Student: The target is a bacterial anti-sigma factor antagonist: MENKLKVKVSLIDDKICVLTIFGELTIFSNDFDLFVKEVNAYMKMGIFRFILDLTNLNYIDSSGIGVIIRLATNASKHNTKIITICNNAQVLRIFSVSNIDKILKFVKSVNEGLEFYNNDQGVSQ

The starting binder is a nanobody, numbered sequentially along its chain: DVQLQASGGGSVQAGGSLRLSCVASQNVSDFKLLGWYRQVPGSQRERVALILSEFIRYAGSVEGRFTISRDNAKNSIYLQMNNLKPEDSAVYYCRAYRKRFYWGQGTQVTVSS

Modelled complex:
């Protein structure tokens, strides 16, 4: 899948958006502009809980990082973080060099991400 | 507030076609999201085809085979499904957003090999 971007989208309980991202998330990816428009639309609809399943992500550029930062900034305004699943060493290095790893919450599976958001909801003050 | 009634599911052989319909109880011209999700047992509902205000978005697995459309006069949206494959078998749900999200009831699509 050369310079291909494929994204599966699930919306759980109208509150949590799971983005499963395959291939390369770059400005030159064939689906990048429509992906950005779709994500922006969800944020405008009030979705701020995102689980990014990057298990099959092979590369990301500065434009892709910008999308993740926008999601993380939106989540921070709602006192939470976006959840990320990633074990690709190249992508993790890019995150580290860009300092975005510090604003992400890393988990091992989508279910762990769902558990994080369940615990974040319903906690008594 | 808004009710969505989905119909048009059924059983077809691979290569066949079906047209799903979703009738809304209110005018559909100003919804920010209208479209279709599908679900197989044990999975989450996944996006199939959406009208998102100014653009249309398809899942890659259905692009070129499925066409979403809207008829504002009939308060309806449609999913024309051509060249159906067994992996398209699922319960299909229509969905809308205006100030909040709404789901229709599911309609079953079954594609035999």
């Amino acid at each position: 899948m050369e310079n291909k971007l494929k994204v599966k989208v699930s919306l759980i309980d109208d509150k949590i958006c799971v983005l499963t991202i395959f291939g390369e998330l770059t400005i030159f990816s064939n689906d990048f502009d429509l992906f950005v428009k779709e994500v922006n639309a969800y944020m405008k609809m009030g979705i701020f809980r995102f689980i990014l399943d990057l298990t099959n992500l092979n590369y990301i550029d500065s434009s892709g990082i910008g999308v993740i930062i926008r999601l993380a900034t939106n989540a921070s305004k709602h006192n939470t973080k976006i959840i990320t699943i990633c074990n690709n060493a190249q992508v993790l290095r890019i995150f580290s060099v860009s300092n975005i790893d510090k604003i992400l919450k890393f988990v091992k599976s989508v279910n762990e991400g769902l558990e994080f958001y369940n615990n974040d909801q319903g906690v008594s003050q | 507030d808004v009710q969505l009634q989905a119909s048009g599911g059924g059983s077809v052989q691979a290569g066949g076609s079906l047209r799903l319909s979703c009738v809304a109880s209110q005018n559909v011209s100003d919804f920010k999201l209208l479209g279709w999700y599908r679900q197989v047992p044990g999975s989450q509902r996944e996006r199939v085809a959406l009208i998102l205000s100014e653009f249309i978005r398809y899942a890659g697995s259905v692009e070129g085979r499925f066409t979403i459309s809207r008829d504002n006069a009939k308060n309806s949206i449609y999913l024309q499904m051509n060249n159906l494959k067994p992996e398209d078998s699922a319960v299909y749900y229509c969905r809308a957003y205006r100030k909040r999200f709404y789901w229709g009831q599911g309609t079953q699509v079954t594609v035999s090999s």

Where do they meet?

Tutor: All structures and binding effects here are computed, not measured. The target offers a strand region around V7 to I12, a helical face from L34 to M45, and loop residues including D14 and D31. The binder's framework lies along the strand, its R47 pairing backbones with target V9 and forming a salt bridge to E38. CDR2 meets the helix, CDR1 reaches M45, and CDR3 covers L11, D14 and M45.

Student: Each trial modifies the best design so far, the parent sequence. In binder CDR2, L52 rests on target E38, while R57 forms salt bridges with D31 and E38 and leans on L34. After L52->S + R57->F, how well does it bind?

Tutor: Less well, the prediction says. Neither new residue keeps a steady contact, although binder E54 gains a salt bridge to target K44. Phenylalanine cannot answer the two acids, a plausible cause.

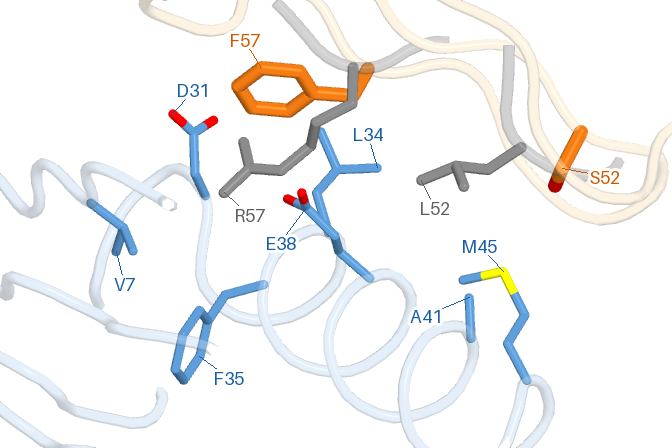
Binder L52->S + R57->F near target D31, L34 and E38, with old side chains gray, new ones orange and target residues blue. Throughout, dashed lines are the polar contacts of just the one model drawn; some don't hold up in repeat predictions, and the text doesn't count them.

Student: Binder K32, in CDR1, grazes target M45. Does K32->H + R57->Y, again changing the arginine between the acids, improve, impair or maintain binding?

Tutor: It is predicted to impair it severely. No reliable pose emerges, so there are no contacts to interpret, though losing the arginine's charge is a suspect.

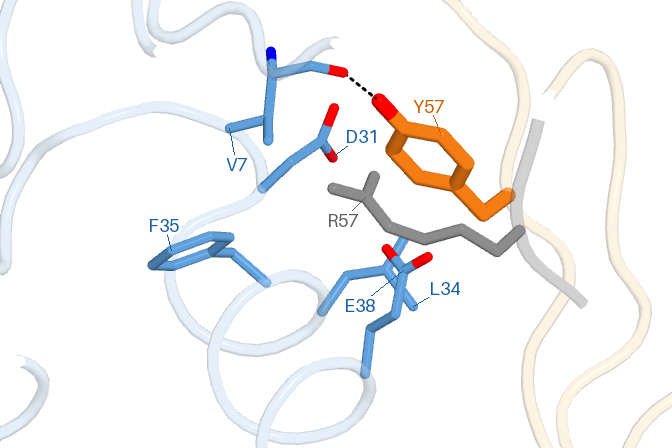
Binder R57->Y near target D31, L34 and E38.

Student: In binder CDR3, R95 touches target L11 and pairs with D14, and F101 covers L11, D14 and M45. Is R95->S + F101->L favourable?

Tutor: Yes, favourable by prediction, and it becomes the parent sequence. S95 makes no lasting contact and L101 keeps only M45, but binder Y37 and W103 now settle against L11. Removing the long arginine may let the framework approach that leucine.

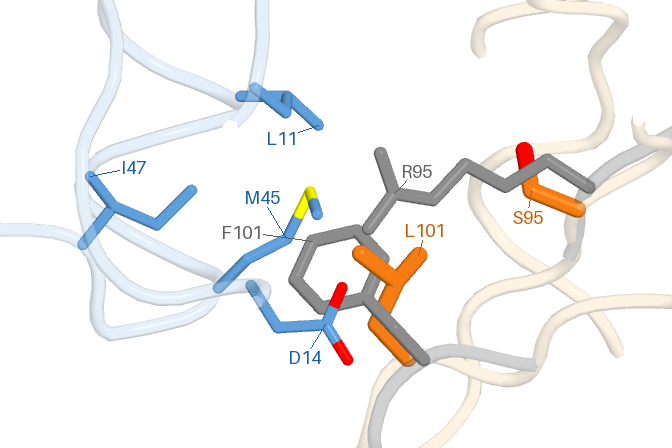
Binder R95->S + F101->L near target L11, D14 and M45.

Student: Binder Y97, in CDR3, lies against target M45, and R57 still spans both acids. Characterise R57->K + Y97->D.

Tutor: Impaired binding is predicted. D97 still touches M45, but K57 holds only D31. Lysine keeps the charge yet lacks arginine's broad tip, which may be needed to reach both acids. Aspartate beside a greasy methionine could also contribute.

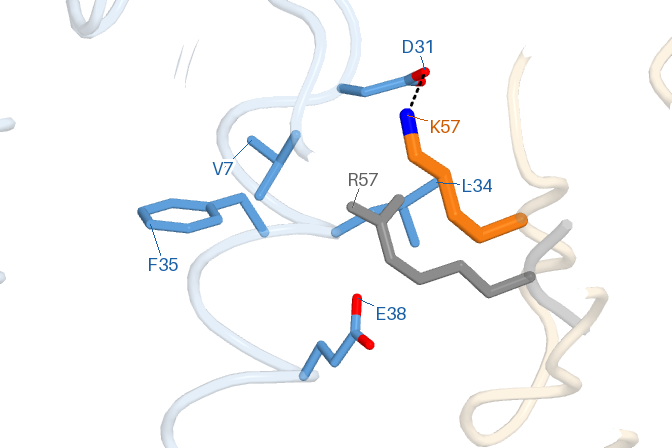
Binder R57->K near target D31, L34 and E38.

Student: Neither S95 nor K99 in binder CDR3 has a steady target contact. How does it bind after S95->R + K99->E?

Tutor: Probably far less well, going by the model. R95 recovers its salt bridge to target D14, while E99 stays unengaged. The contacts do not explain the drop; arginine may fit poorly here, or the charge reversal at 99 may suit this acidic site badly.

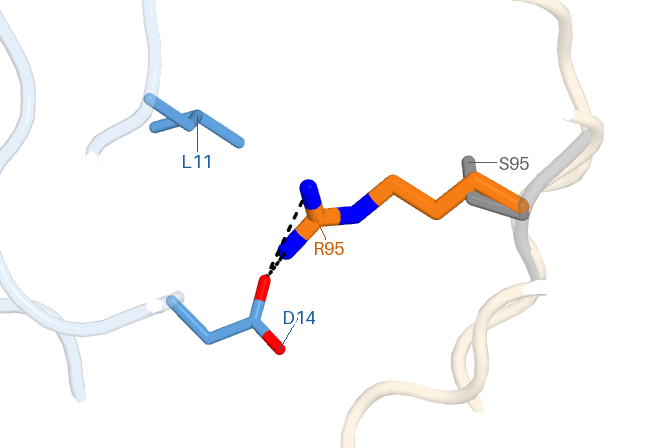
Binder S95->R near target L11 and D14.

Student: Binder F55, in CDR2, sits on target L34 and K37, and L101 on M45. What do you estimate for F55->Y + L101->I?

Tutor: It likely maintains predicted binding, so the parent sequence stays. Y55 keeps both partners, and I101 touches D14 as well as M45. Each replacement roughly preserves size and character, which probably explains the tolerance.

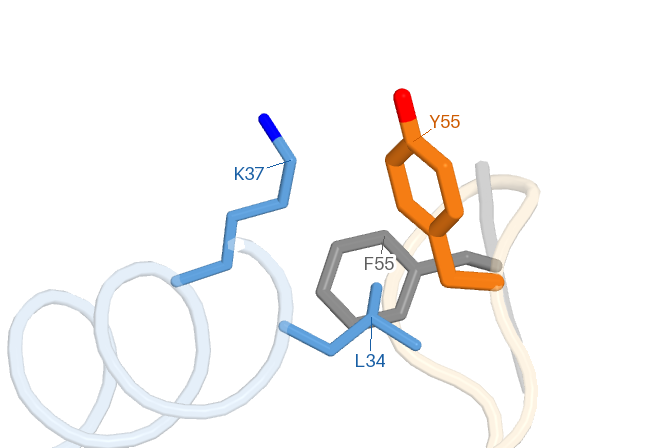
Binder F55->Y near target L34 and K37.

Student: Binder L52 touches target E38, and R57 engages D31, L34 and E38. Would L52->F + R57->K be favourable?

Tutor: No, it is predicted to be unfavourable. F52 spreads across L34, K37 and E38, and K57 keeps D31 and L34, but its salt bridge to E38 is again missing. The extra aromatic packing apparently does not compensate.

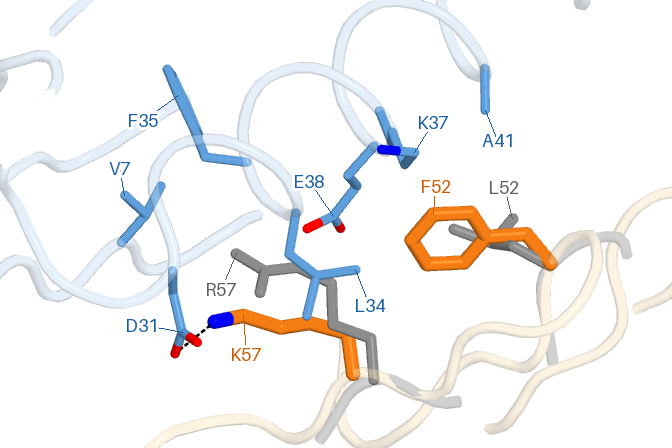
Binder L52->F + R57->K near target D31, L34, K37 and E38.

Student: Binder L33, in CDR1, meets target M45, and L52 meets E38. Characterise L33->R + L52->I.

Tutor: Predicted binding is badly impaired, with no trustworthy pose. A charge beside the methionine may be costly, as may isoleucine's branching near the backbone; the two cannot be separated.

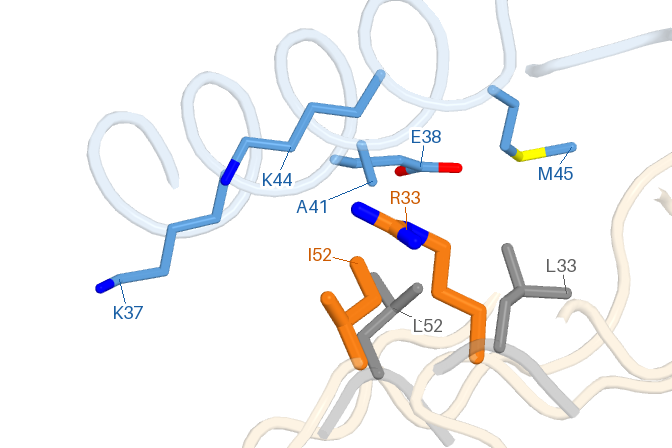
Binder L33->R + L52->I near target E38, A41 and M45.

Student: Binder S53, in CDR2, and S95 both lack steady contacts. How does it bind after S53->K + S95->I?

Tutor: Better than before, the model suggests, and this is the new parent sequence. K53 has no lasting partner, and I95 only brushes target L11. Isoleucine may suit that nonpolar neighbourhood and lysine the nearby acids, but such faint contact leaves the gain largely unexplained.

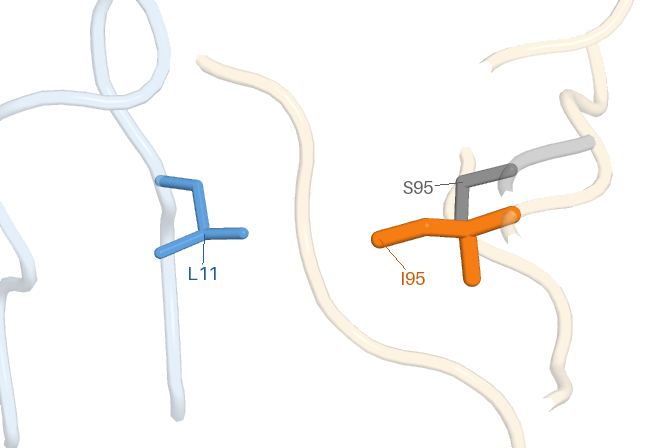
Binder S95->I near target L11.

Student: Now binder L33 lightly touches target A41, Y42 and M45, and L101 rests on D14 and M45. Estimate the effect of L33->Y + L101->F.

Tutor: It likely improves predicted binding, and both replacements are carried forward. Y33 hydrogen-bonds to Y42 and lies against Y42 and M45. F101 covers L11, D14, M45 and I47, and binder Y97 gains a hydrogen bond to the M45 backbone. The rings seem to fill this mostly hydrophobic patch more fully.

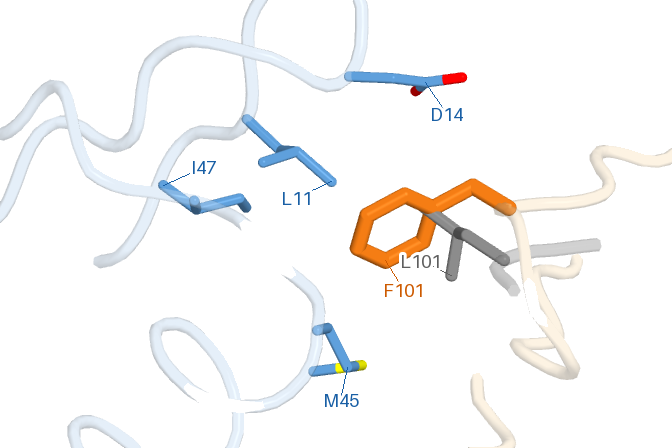
Binder L101->F near target L11, D14, M45 and I47.

Student: Binder L52 now touches target E38 and A41, and F101 fills that patch. Is L52->K + F101->D favourable?

Tutor: No, strongly unfavourable in the prediction, which finds no dependable pose. Aspartate would bring a negative charge among hydrophobic residues and beside target D14, a likely problem, although the lysine may share the blame.

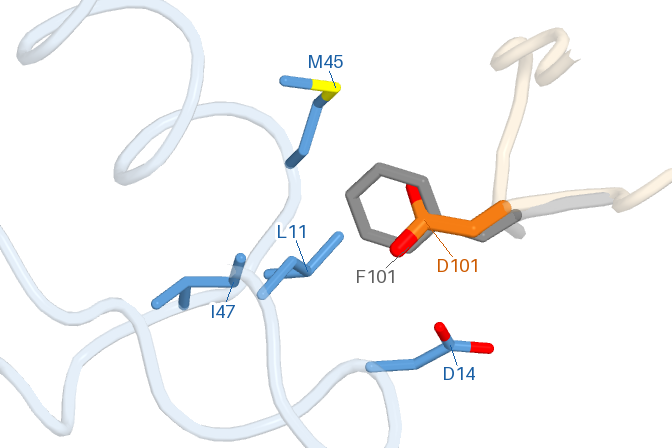
Binder F101->D, laid onto the parent sequence's pose, near target L11, D14, M45 and I47.

Student: Binder R57 still engages target D31, E38 and L34, and Y97 holds M45 by packing and a hydrogen bond. Characterise R57->W + Y97->T.

Tutor: Greatly impaired binding is predicted. W57 keeps only L34, and T97 touches M45 without the hydrogen bond. Tryptophan's bulk is presumably no substitute for two salt bridges.

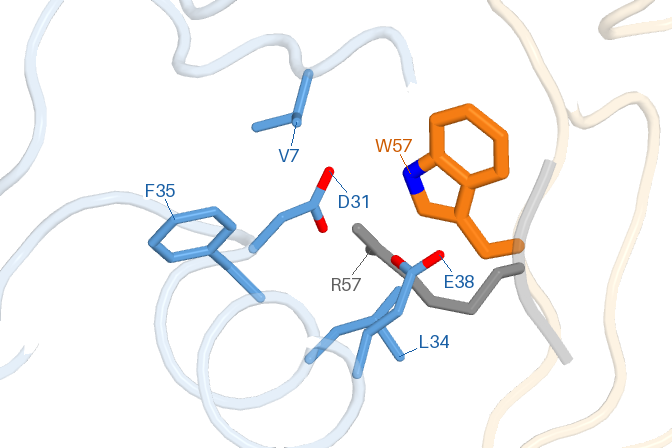
Binder R57->W near target D31, L34 and E38.

Student: Binder K32 has no steady partner, while Y33 engages target Y42 and M45. How does it bind after K32->R + Y33->L?

Tutor: Probably about as well, by computation, so nothing is adopted. L33 loses Y42, but it and R32 both touch M45. Either the arginine compensates or the tyrosine's hydrogen bond matters little.

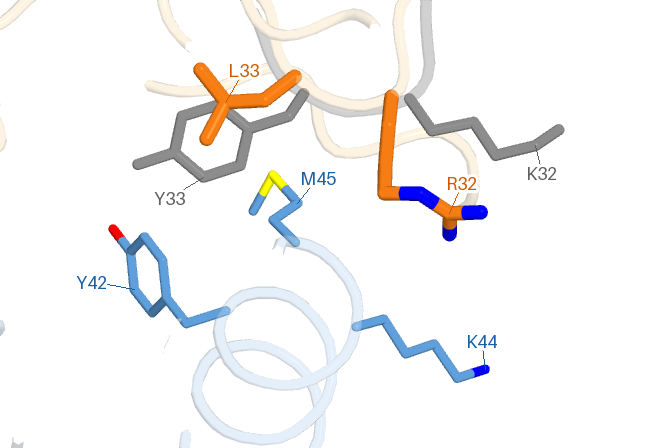
Binder K32->R + Y33->L near target Y42 and M45.

Student: With binder L52 on target E38 and A41, and Y97 on M45, what do you estimate for L52->W + Y97->L?

Tutor: It is expected to impair binding heavily. W52 touches K37 instead of E38 and A41, and L97 keeps M45 but cannot make the side-chain hydrogen bond. Tryptophan may be too large to sit against the helix there.

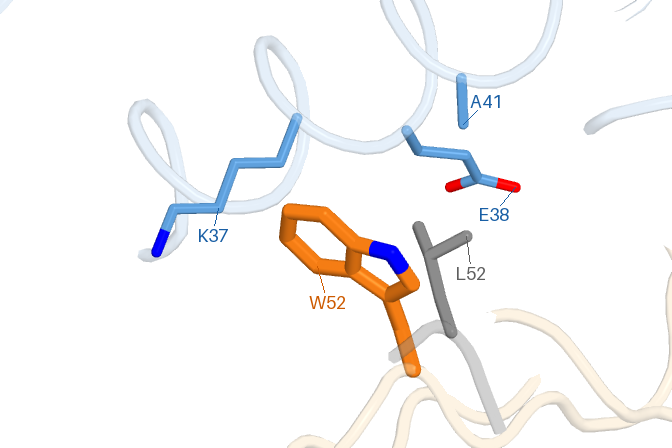
Binder L52->W near target K37, E38 and A41.

Student: Binder Y97 and F101 share target M45, and F101 also reaches L11, D14 and I47. Is Y97->V + F101->Q favourable?

Tutor: No, the prediction is very unfavourable. Both retain M45, and Q101 hydrogen-bonds to the D14 backbone, but it leaves L11 and I47, while binder Y33 stops packing on Y42. A new polar bond seems a poor trade for hydrophobic cover.

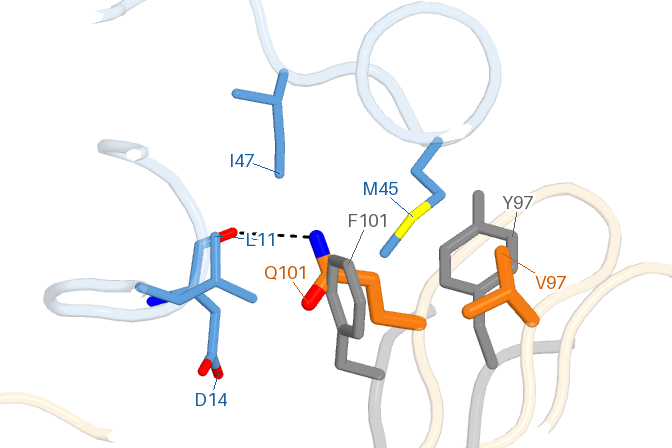
Binder Y97->V + F101->Q near target L11, D14, M45 and I47.

Student: Binder L50, in CDR2, skims target E38 and Y42, and F55 rests on L34 and K37. Characterise L50->R + F55->Y.

Tutor: Sharply impaired binding, as modelled. R50 gains a salt bridge to E38, but Y55 scarcely reaches K37, and hydrogen bonds from binder Y37 to target Y42 and binder R47 to target V7 disappear. Since F55->Y was tolerated earlier, I suspect crowding by another arginine around E38.

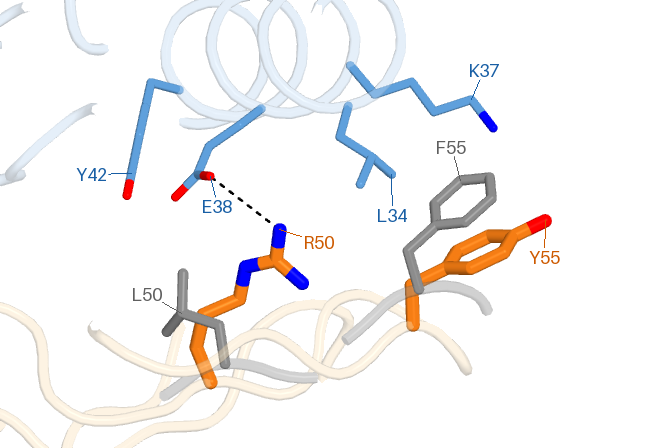
Binder L50->R + F55->Y near target L34, K37, E38 and Y42.

Student: Binder Y33 contacts target Y42 and M45, and L52 contacts E38 and A41. How does it bind after Y33->L + L52->N?

Tutor: About as well as the parent sequence in the prediction, so that stays. L33 keeps M45 and N52 disengages, while binder F55 shifts onto E38 and A41 and L50 onto E38. Neighbours can apparently cover for a smaller residue at 52, which points to R57->F as the larger problem in the first trial.

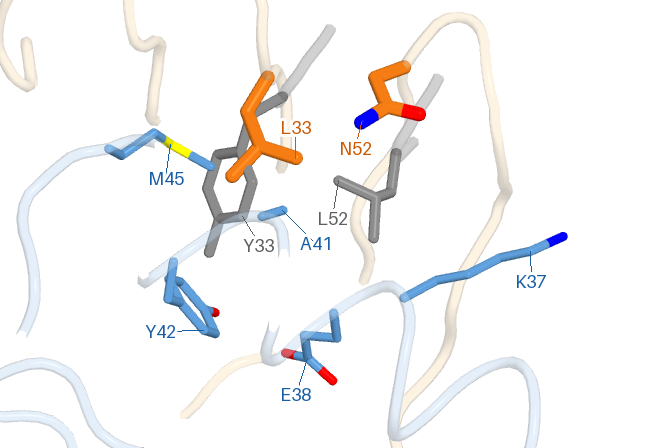
Binder Y33->L + L52->N near target E38, A41, Y42 and M45.

Student: Binder I56, in CDR2, just reaches target L34, and Y97 has its hydrogen bond and packing at M45. Estimate the effect of I56->M + Y97->G.

Tutor: It likely maintains predicted binding, and the parent sequence stands. M56 has no steady contact and G97 hardly touches M45, while binder F101 adds target Y42. The ring at 97 thus looks dispensable, so earlier losses involving it may owe more to the accompanying replacements.

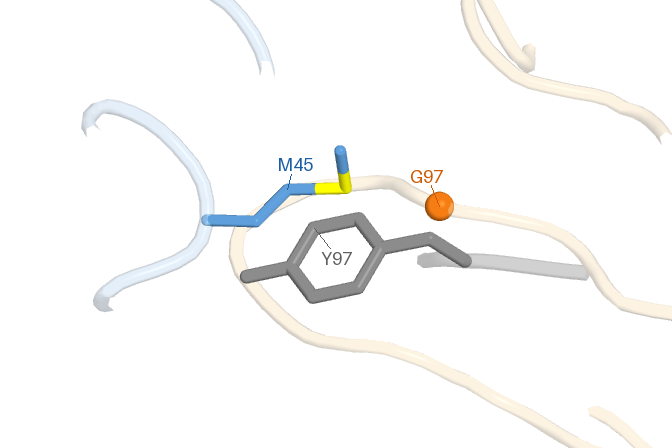
Binder Y97->G near target M45.

Student: Binder Y33 meets target Y42 and M45, and L50 lightly touches E38 and Y42. Is Y33->L + L50->A favourable?

Tutor: It is predicted to be neutral, and is not kept. L33 retains M45, A50 loses contact, and binder F55 and R57 close in on E38. Leucine at 33 is tolerated once more, hinting that F101 supplied much of their joint gain, though it was never changed alone.

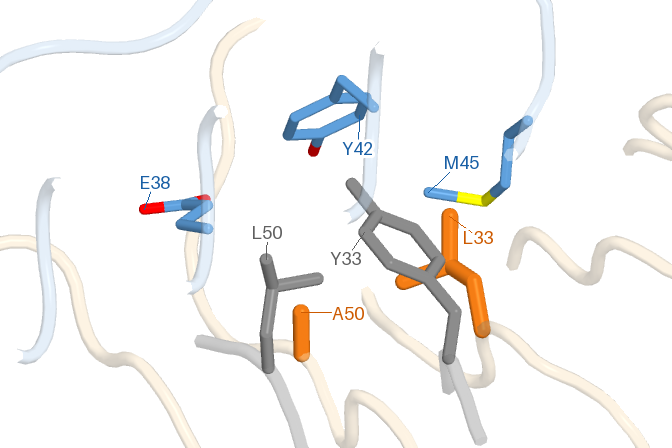
Binder Y33->L + L50->A near target E38, Y42 and M45.

Student: Which design is best overall?

Tutor: The one carrying L33->Y + S53->K + R95->I, with F101 restored. It is predicted to bind far better than the start, with a confidently modelled interface: DVQLQASGGGSVQAGGSLRLSCVASQNVSDFKYLGWYRQVPGSQRERVALILKEFIRYAGSVEGRFTISRDNAKNSIYLQMNNLKPEDSAVYYCIAYRKRFYWGQGTQVTVSS

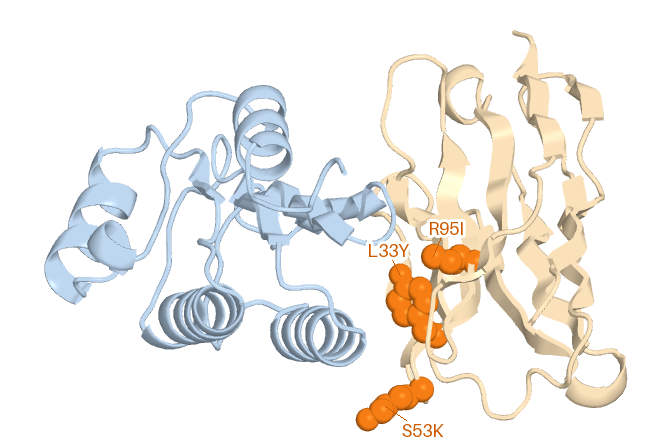
The final complex, with the target pale blue, the binder pale orange and side chains that differ from the start as orange spheres.

Student: What does this target want from a binder?

Tutor: Replacements always came in pairs, so individual roles are inferred. The predictions favour arginine at binder 57, spanning target D31 and E38, and a hydrophobic residue at 101, preferably phenylalanine, over L11, M45 and I47. The binder's framework supplies the rest of the core: R45 and R47 pair backbones with the target strand, R47 also engages E38, Y37 meets L11 and Y42, and W103 bonds to D14.

They favour isoleucine at binder 95, together with lysine at 53, and an aromatic ring at 55 against the helix. Position 33 accepts tyrosine or leucine, and 50, 52 and 97 can each shrink in some combinations. They argue against replacing R57, polar or acidic residues at 101, tryptophan at 52, and arginine at 33, 50 or 95, even where it offers a salt bridge.